The site on this secreted protein from Puccinia striiformis posed a problem of mixed chemistry. An aspartate-rich loop lay close to a lysine-bearing helix, with aromatic and aliphatic side chains beside them, so a binder faced charges of both signs and a nonpolar surface within one footprint.

Target sequence: MNFSSFSMMLILGLIHCGATYARFPCNNPAYPGPHQATCSRPMKPSDFDPDFPPKKRERWMKSMSIVAPAKPSGGHLTCEHVSIDGHPSEKDKCCKFPKPLEAGNHDNYFNSILATLCYNA

Starting nanobody (VHH), numbered sequentially along the chain: QVQLVESGGGLVQAGGSLRLSCGASGTGGNIDIEGWYRQASGKQRELVASIDSDGTTQYADSVKGRFTISRDNAKNTVYLQMNSLKPEDTAVYYCKAYLETDMSLRKYWGQGTQVTVSS

Predicted complex (target, then binder):
């Protein structure tokens, strides 16, 4: 009885505290095929060259995100403490990109496209 | 496959003029050429002039009144008319462009064209 109750508390604690644990690796059976563990955040003003036209910058900031590969940690992948071009990652995704992201690189996509290529981890 | 092709660089006497052109090649899509940068030997690359899709222009203070950026949308080509050239304008001139695809935004630089202004 006590062991079962303790195991249930640990399982619930891990589920509630460890969203990253549940999201990686990317093997959700509702989404068949290999997905890349991916970290994302919205575009920010610093992602544009200083001379970039303000009107275009504002439009793209509202509609695009920057993505990068999740990093290895302790035998699994994580977005915890991942920084993408100077800003912390905000979302964990599992994505089927046309070309997989390379370690140490980042890329950008329209949010509407990410919604078709990815599921939330 | 996308390449920006600069042309029109060369050697010119101080007080002379050159016209640079930047066009896209190797693309299947629309490209928005944004402007011109230059890099003198031993210096960082700097903005010279830019033009947005509405035709609004921006110039470095050092070139205002001497340089003019313009766009030919039918040819998808951006020009830099450089008048009253000075030896300090000597640099490699690069164009920069963005391509908005249906998925993402891509940024491209040209390979550069040398401008040398002799006194």
């Amino acid at each position: 009885m006590n062991f079962s109750s303790f195991s249930m508390m640990l399982i619930l604690g891990l589920i509630h505290c460890g969203a990253t644990y549940a999201r990686f690796p990317c093997n959700n059976p509702a989404y068949p095929g290999p997905h890349q563990a991916t970290c994302s955040r919205p575009m920010k003003p610093s992602d544009f060259d200083p001379d970039f036209p303000p009107k275009k910058r504002e439009r793209w900031m509202k509609s695009m995100s920057i993505v990068a590969p999740a990093k290895p940690s302790g035998g699994h992948l994580t977005c915890e403490h991942v920084s993408i071009d100077g800003h912390p990652s905000e979302k964990d995704k599992c994505c089927k990109f046309p070309k997989p992201l390379e370690a140490g690189n980042h890329d950008n996509y329209f949010n509407s496209i990410l919604a078709t290529l990815c599921y939330n981890a | 496959q996308v390449q920006l092709v600069e042309s029109g660089g060369g050697l010119v006497q101080a007080g002379g003029s050159l016209r640079l052109s930047c066009g896209a090649s190797g693309t299947g899509g629309n490209i928005d050429i944004e402007g011109w940068y230059r890099q003198a030997s031993g210096k960082q690359r700097e903005l010279v002039a830019s033009i947005d899709s509405d035709g609004t222009t921006q110039y470095a203070d050092s070139v205002k009144g001497r340089f003019t950026i313009s766009r030919d949308n039918a040819k998808n080509t951006v020009y830099l008319q450089m008048n009253s050239l000075k030896p300090e304008d000597t640099a490699v001139y690069y164009c920069k462009a963005y391509l908005e695809t249906d998925m993402s935004l891509r940024k491209y630089w040209g390979q550069g064209t040398q401008v040398t202004v002799s006194s």

All structures were predicted, and each change in binding was a computed estimate, with nothing measured. Every variant was compared with the parent sequence, meaning the best design at that point.

In the starting model, binder residues Y37, L47, K96, Y98 and K107 met the target's loop at D49, D51 and F52, while binder D32, E34 and D54 paired with the target's K55 and K56. CDR3 ran across the target's W60 and M64, and its M103, S104, L105 and R106 lay along the target strand from D107 to F110.

The swap L105F in CDR3 was computed to be neutral, and the parent sequence was retained. The leucine had rested against the target's W60 and M64, with a backbone hydrogen bond to N108. Phenylalanine kept these contacts and extended to the target's M43, F48 and the rest of N108. The nonpolar patch apparently had room for a phenyl ring, although the wider contact brought no predicted gain.

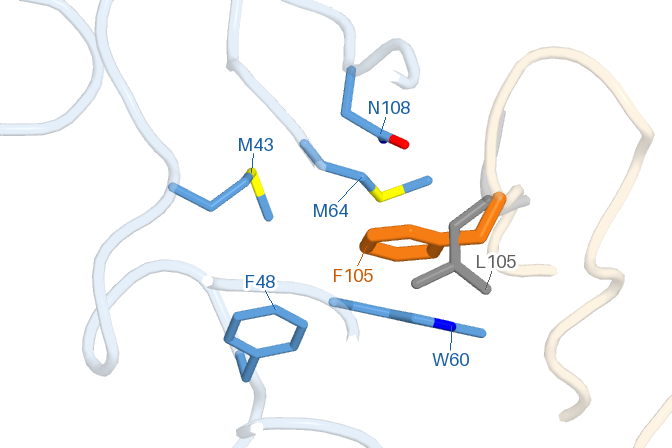
L105F beside target residues M43, F48, W60, M64 and N108, with the old side chain in gray, the new one in orange and the target's residues in blue. In every panel, a dashed line is a polar contact in that particular model; only those that persist from model to model count as bonds in the text.

Y98G, also in CDR3, was computed to be strongly unfavorable. The tyrosine had hydrogen-bonded to the target's D49 and lain against its F52, serving both the polar and the aromatic parts of the loop. Glycine could offer neither interaction, and the complex could no longer be modelled with confidence.

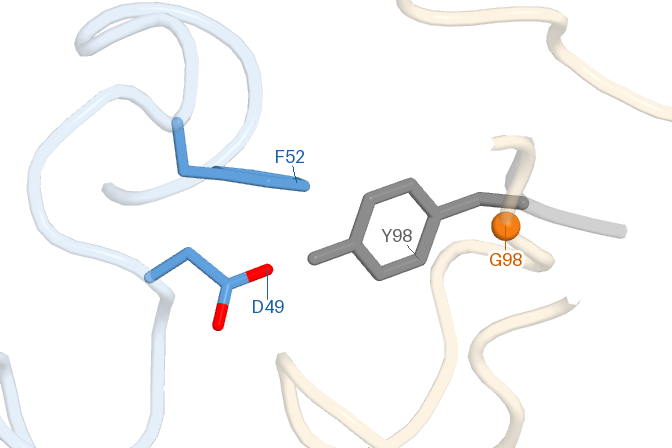
Y98G laid onto the parent's pose, with target residues D49 and F52.

In CDR1, D32Q was computed to be favorable and became the parent sequence. The aspartate's salt bridge to the target's K56 gave way to a hydrogen bond, and the glutamine also reached the target's W60. Next door, binder I33 gained contact with the target's D51, F52 and P53. A neutral side chain probably suited a position between a lysine and a tryptophan, since it could engage one without placing a charge against the other.

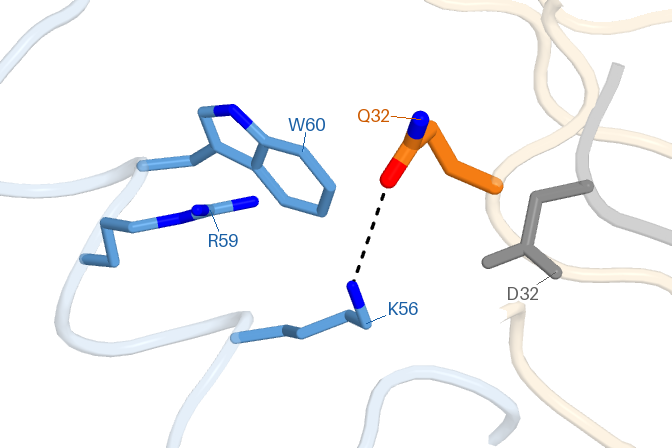
D32Q with target residues K56, R59 and W60.

Shortening the CDR3 leucine with L105A was computed to be highly unfavorable. In the new parent, L105 touched the target's F52 as well as W60 and M64, whereas the alanine variant had no reliable placement. A methyl group was presumably too small to cover this surface.

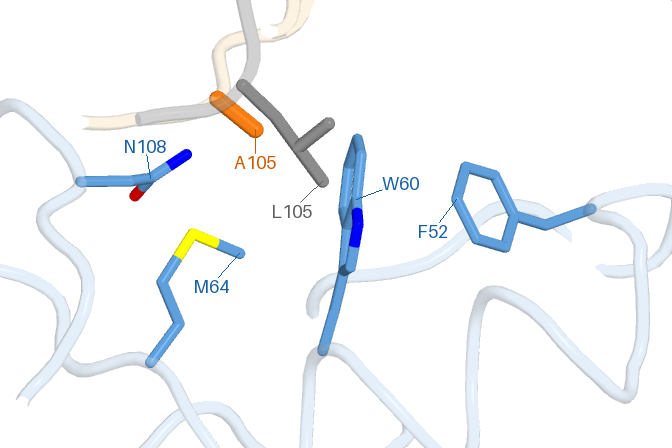
L105A with target residues F52, W60, M64 and N108.

The pair I33V/K96R was computed to be favorable, and both swaps were carried forward. In CDR1, valine kept the isoleucine's contacts with the target's F52 and P53 but gave up D51 and K56. In CDR3, arginine preserved the lysine's salt bridges to the target's D49 and D51. Around them, binder S50 gained a hydrogen bond to D51, Q58 moved against D51 and Y98 bonded to the backbone of D49, while binder L47 and Q58 lost contact with the target's P50. A broad guanidinium group is well suited to spanning neighboring carboxylates, but the gain could not be assigned to either swap alone.

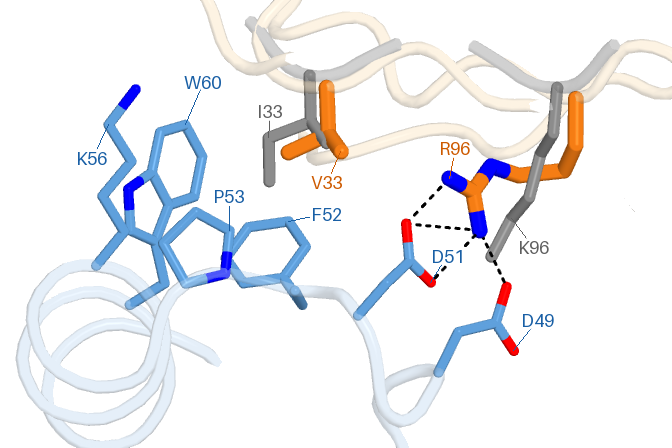
I33V/K96R with target residues D49, D51, F52, P53, K56 and W60.

For Y98R/S104F, the computed effect was strongly unfavorable, and no dependable pose emerged. Binder Y98 had bonded to both the side chain and backbone of the target's D49 and lain against F52, while S104 had sat against the target's N108. Arginine might have complemented the aspartate but lacked the aromatic ring, and phenylalanine might have crowded the strand. Either could have been responsible.

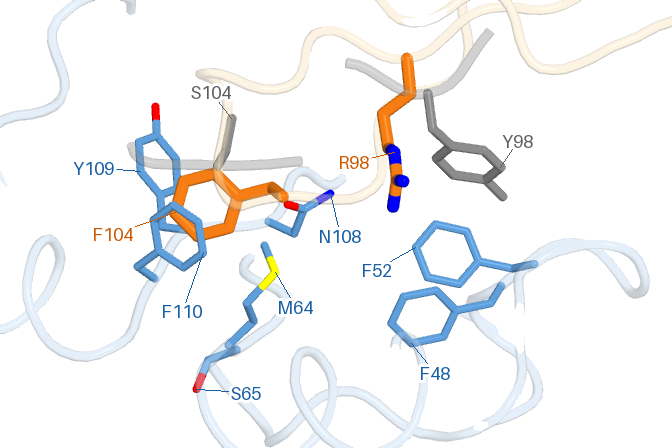
Y98R/S104F laid onto the parent's pose, with target residues including F48, F52, N108 and Y109.

Q32D/S104T was computed to be unfavorable. Restoring the binder's aspartate restored its salt bridge to the target's K56 but removed the contact with W60. The threonine touched the target's Y109, where serine had touched N108. The result agreed with the earlier preference for glutamine over aspartate, though the threonine may also have contributed.

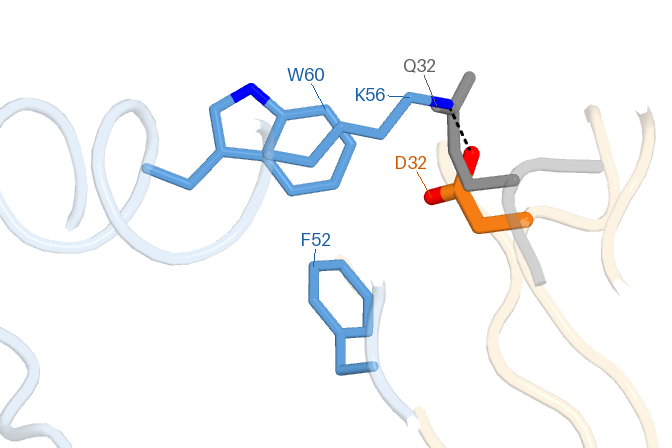
The Q32D swap with target residues F52, K56 and W60.

Removing a CDR3 charge through R96N was computed to be unfavorable. Arginine had paired with the target's D49 and D51, whereas the shorter, neutral asparagine only grazed D49. The hydrogen bonds from binder S50 to D51 and from Y98 to the D49 backbone also disappeared, and a new one from binder Q32 to the target's R59 did not compensate. A long cation here seemed to help organize the contacts around the acidic loop.

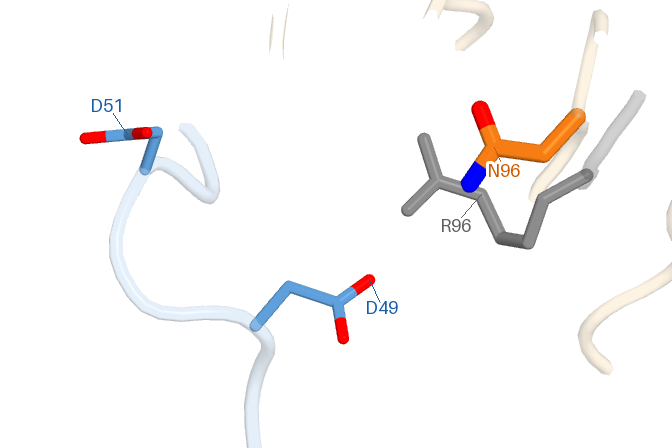
R96N with target residues D49 and D51.

R106Y proved markedly unfavorable in the computation, leaving the binder's position uncertain. This CDR3 arginine had formed a salt bridge with the target's D107, which an uncharged phenol could not reproduce. The ion pair may have secured CDR3 against the target strand.

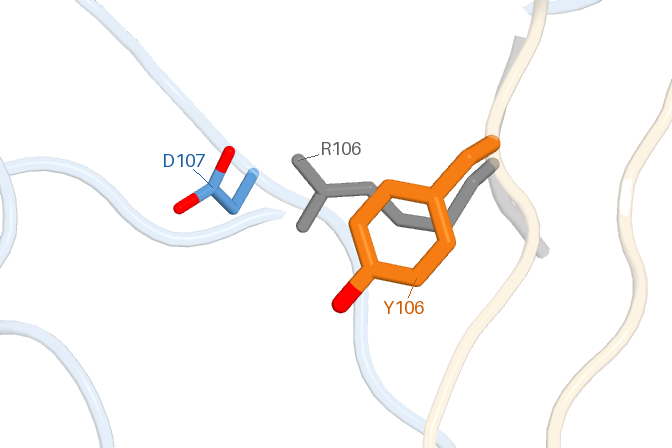
R106Y with target residue D107.

The double swap S104D/L105D was computed to be strongly unfavorable and yielded no trustworthy model. Binder S104 had adjoined the target's N108, and L105 had filled the space among its F48, F52, W60 and M64. Burying a carboxylate among those side chains would be costly, and added negative charge near the target's D107 could also have been repulsive. The two effects were not separable.

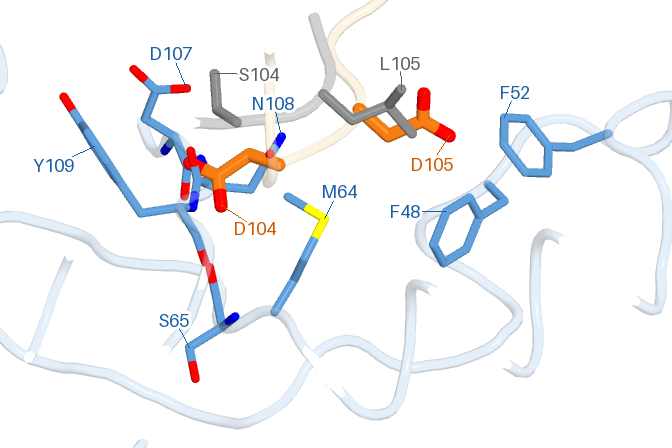
S104D/L105D laid onto the parent's pose, with target residues including F48, F52, M64, D107 and N108.

A large unfavorable change was also computed for S104T/L105G, again without a well-defined complex. Glycine removed the side chain that had covered the target's F48, F52, W60 and M64, while threonine added a branch beside its N108. Given the result for L105A, losing the leucine was a plausible explanation, although the threonine was not tested by itself.

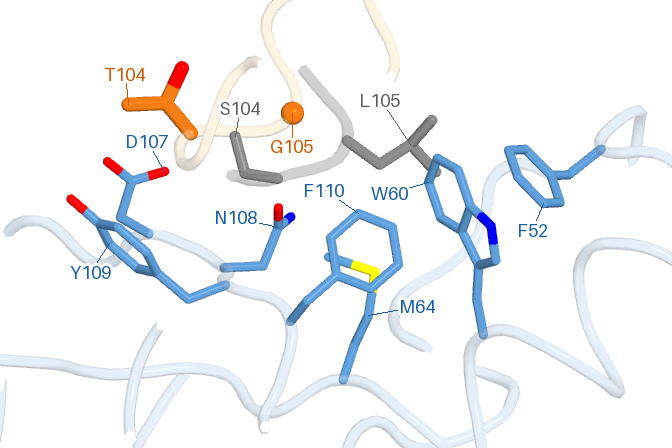
S104T/L105G with target residues including F52, W60, M64 and N108.

In CDR2, S50D was computed to be unfavorable. The serine had hydrogen-bonded to the target's D51, but the aspartate made only marginal contact with D51 and P53. Binder R96 lost its salt bridge to D51, Q58 lost its contact with that residue, and binder D52 drew away from the target's P53. Repulsion between the facing carboxylates probably unsettled this region.

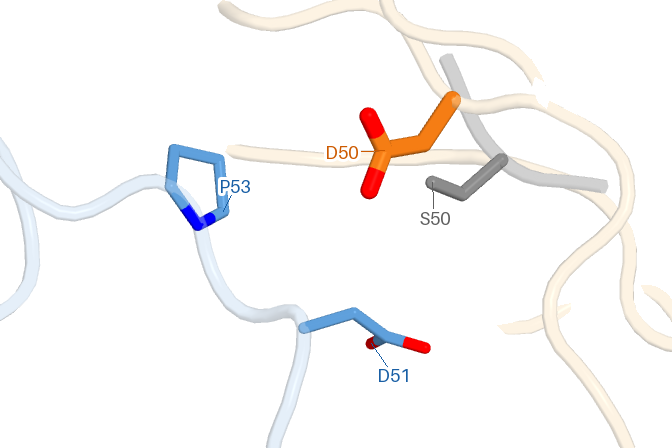
S50D with target residues D51 and P53.

Enlarging the CDR3 leucine with L105W was computed to be highly unfavorable. Tryptophan retained the target's F48, W60 and M64 and the backbone bond to N108, and it added contact with M43 and N108 while losing F52. These were the contacts that phenylalanine had made without penalty in an earlier parent, so they did not explain the size of the loss. The indole may simply have been too bulky to sit comfortably.

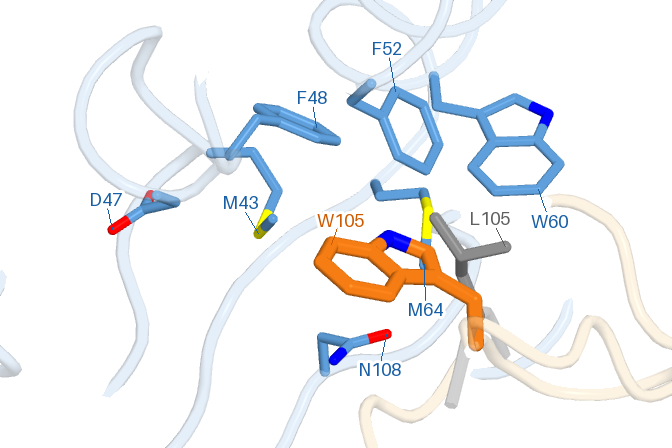
L105W with target residues including M43, F48, F52, W60, M64 and N108.

Together, D52V/L105F were computed to be unfavorable. In CDR2, valine lay against the target's P53 just as aspartate had, but neighboring binder S53 lost its hydrogen bond to the target's K56. The phenylalanine kept the target's F52, W60 and M64 but not F48, and binder S104 gained hydrogen bonds to N108. Because L105F alone had been neutral, removing an acid near K56 was the likelier cause, though the parent had changed since that comparison.

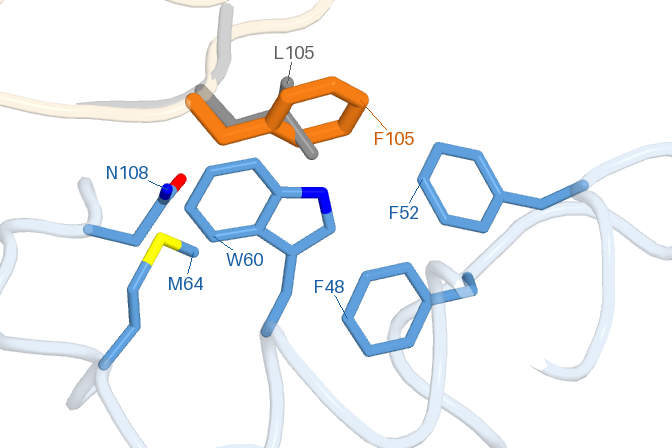
The L105F swap with target residues F48, F52, W60, M64 and N108.

Q32P was computed to make essentially no difference, so the glutamine stayed. Proline could not hydrogen-bond to the target's K56, but its ring lay against both K56 and W60. This suggested that an uncharged side chain touching the tryptophan mattered more here than a polar bond to the lysine.

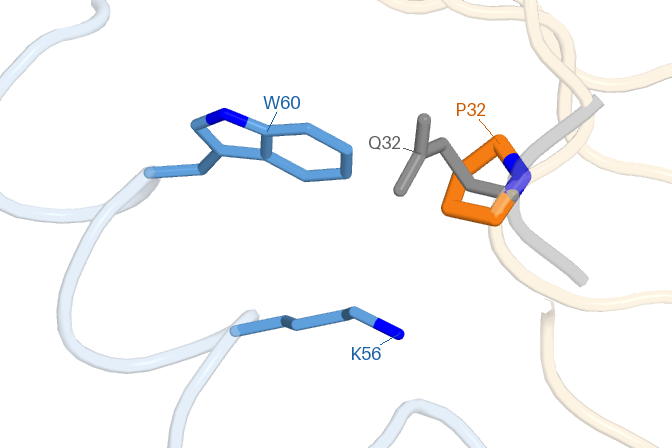
Q32P with target residues K56 and W60.

The CDR2 pair S50Y/D52N was computed to be strongly unfavorable, and its pose could not be established. Binder S50 had bonded to the target's D51 at close range, and binder D52 had rested on the target's P53. Tyrosine may have been too large for the serine's place, while asparagine removed a negative charge near the target's K56. Neither swap was isolated.

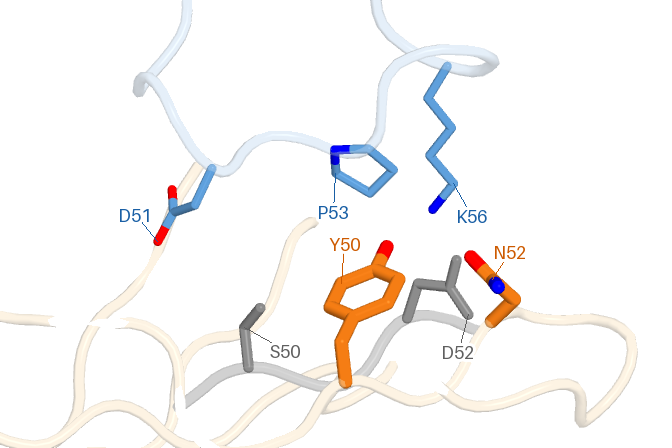
S50Y/D52N with target residues D51, P53 and K56.

The conservative swap S50T was computed to be unfavorable. Threonine still touched the target's D51 but no longer hydrogen-bonded to it, and binder Q58 and Y98 lost their close packing on D51 and D49, respectively. The extra methyl group may have turned the hydroxyl away, which implied that this position had little spare room.

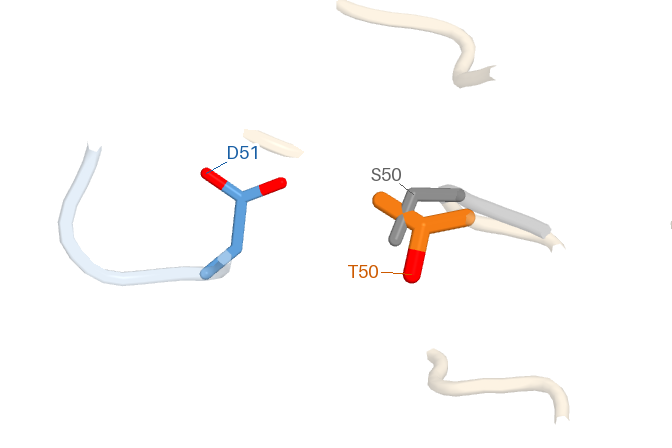
S50T with target residue D51.

With Y98S, the computed change was sharply unfavorable and no convincing complex was obtained. Serine kept a hydroxyl, but it was presumably too short to reach the target's D49 and had no ring to lay against F52. As with the glycine variant, the tyrosine's combination of reach and aromatic surface appeared hard to replace.

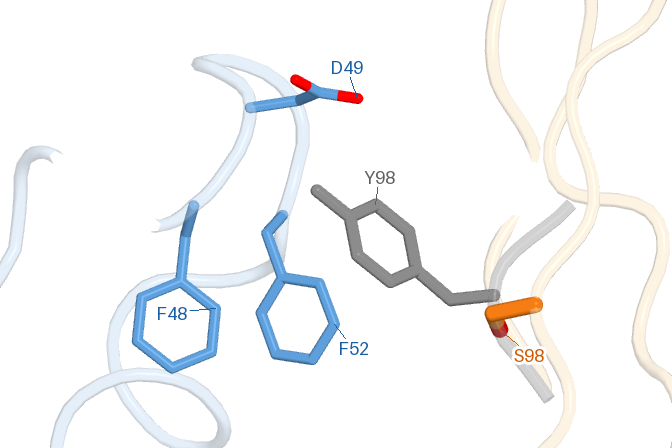
Y98S laid onto the parent's pose, with target residues F48, D49 and F52.

T101D, in CDR3, was computed to be favorable and was adopted. Threonine and aspartate alike only brushed the target's F110, so direct contact did not account for the gain. Elsewhere, binder D52 formed a salt bridge with the target's K56, and S104 exchanged simple packing for hydrogen bonds to the side chain and backbone of N108, while Q32 lost its bond to K56. The swap may have acted indirectly by adjusting the conformation of CDR3.

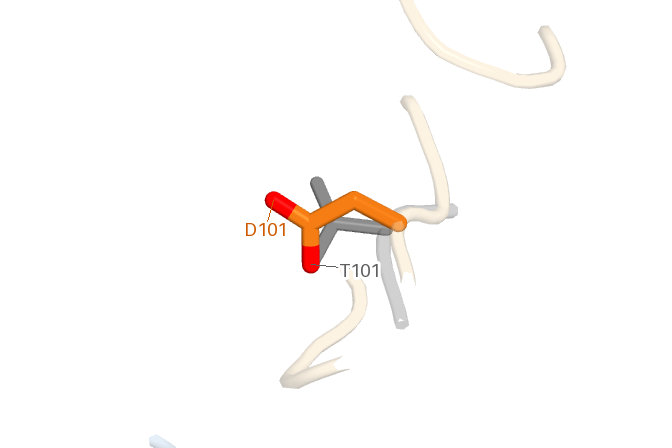
T101D, with no target residue close enough to be drawn.

The best design overall carried D32Q/I33V/K96R/T101D. Its interface was modelled with confidence, and its predicted binding was far more favorable than that of the starting nanobody.

Final sequence: QVQLVESGGGLVQAGGSLRLSCGASGTGGNIQVEGWYRQASGKQRELVASIDSDGTTQYADSVKGRFTISRDNAKNTVYLQMNSLKPEDTAVYYCRAYLEDDMSLRKYWGQGTQVTVSS

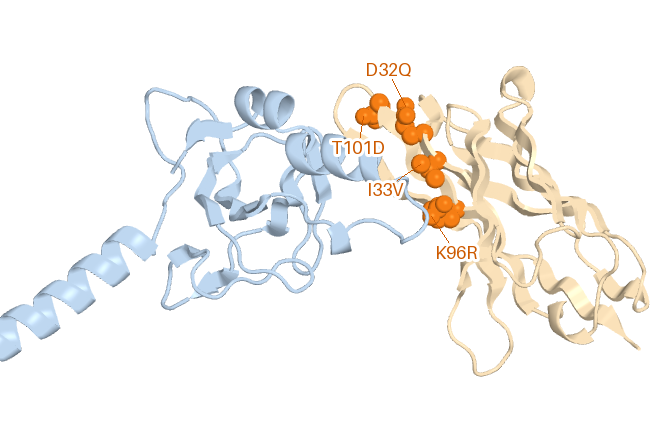
The final complex, with the target in pale blue, the binder in pale orange and the side chains that differ from the start as orange spheres.

At the target's acidic loop, the predictions favored a long cation at binder position 96 to pair with D49 and D51, a small hydroxyl from serine at 50 to meet D51, and tyrosine at 98 to join D49 and F52. On the patch formed by the target's F52, W60 and M64, they favored a medium-sized hydrophobe at binder position 105, with leucine preferred and phenylalanine tolerated when introduced alone. Along the target strand, they favored arginine at binder position 106 opposite D107. Serine at 104 and methionine at 103 accompanied it in the best model, the latter bonding to the backbone of the target's F110, but neither was varied alone.

Near the target's K56 and W60, the predictions favored an uncharged residue at binder position 32, with binder D52, S53 and D54 engaging the lysine, and they preferred aspartate at the peripheral position 101. They weighed against shrinking or replacing Y98, removing the positive charge at 96 or 106, placing acid or extra bulk at 50, and making 105 very small, charged or as large as tryptophan.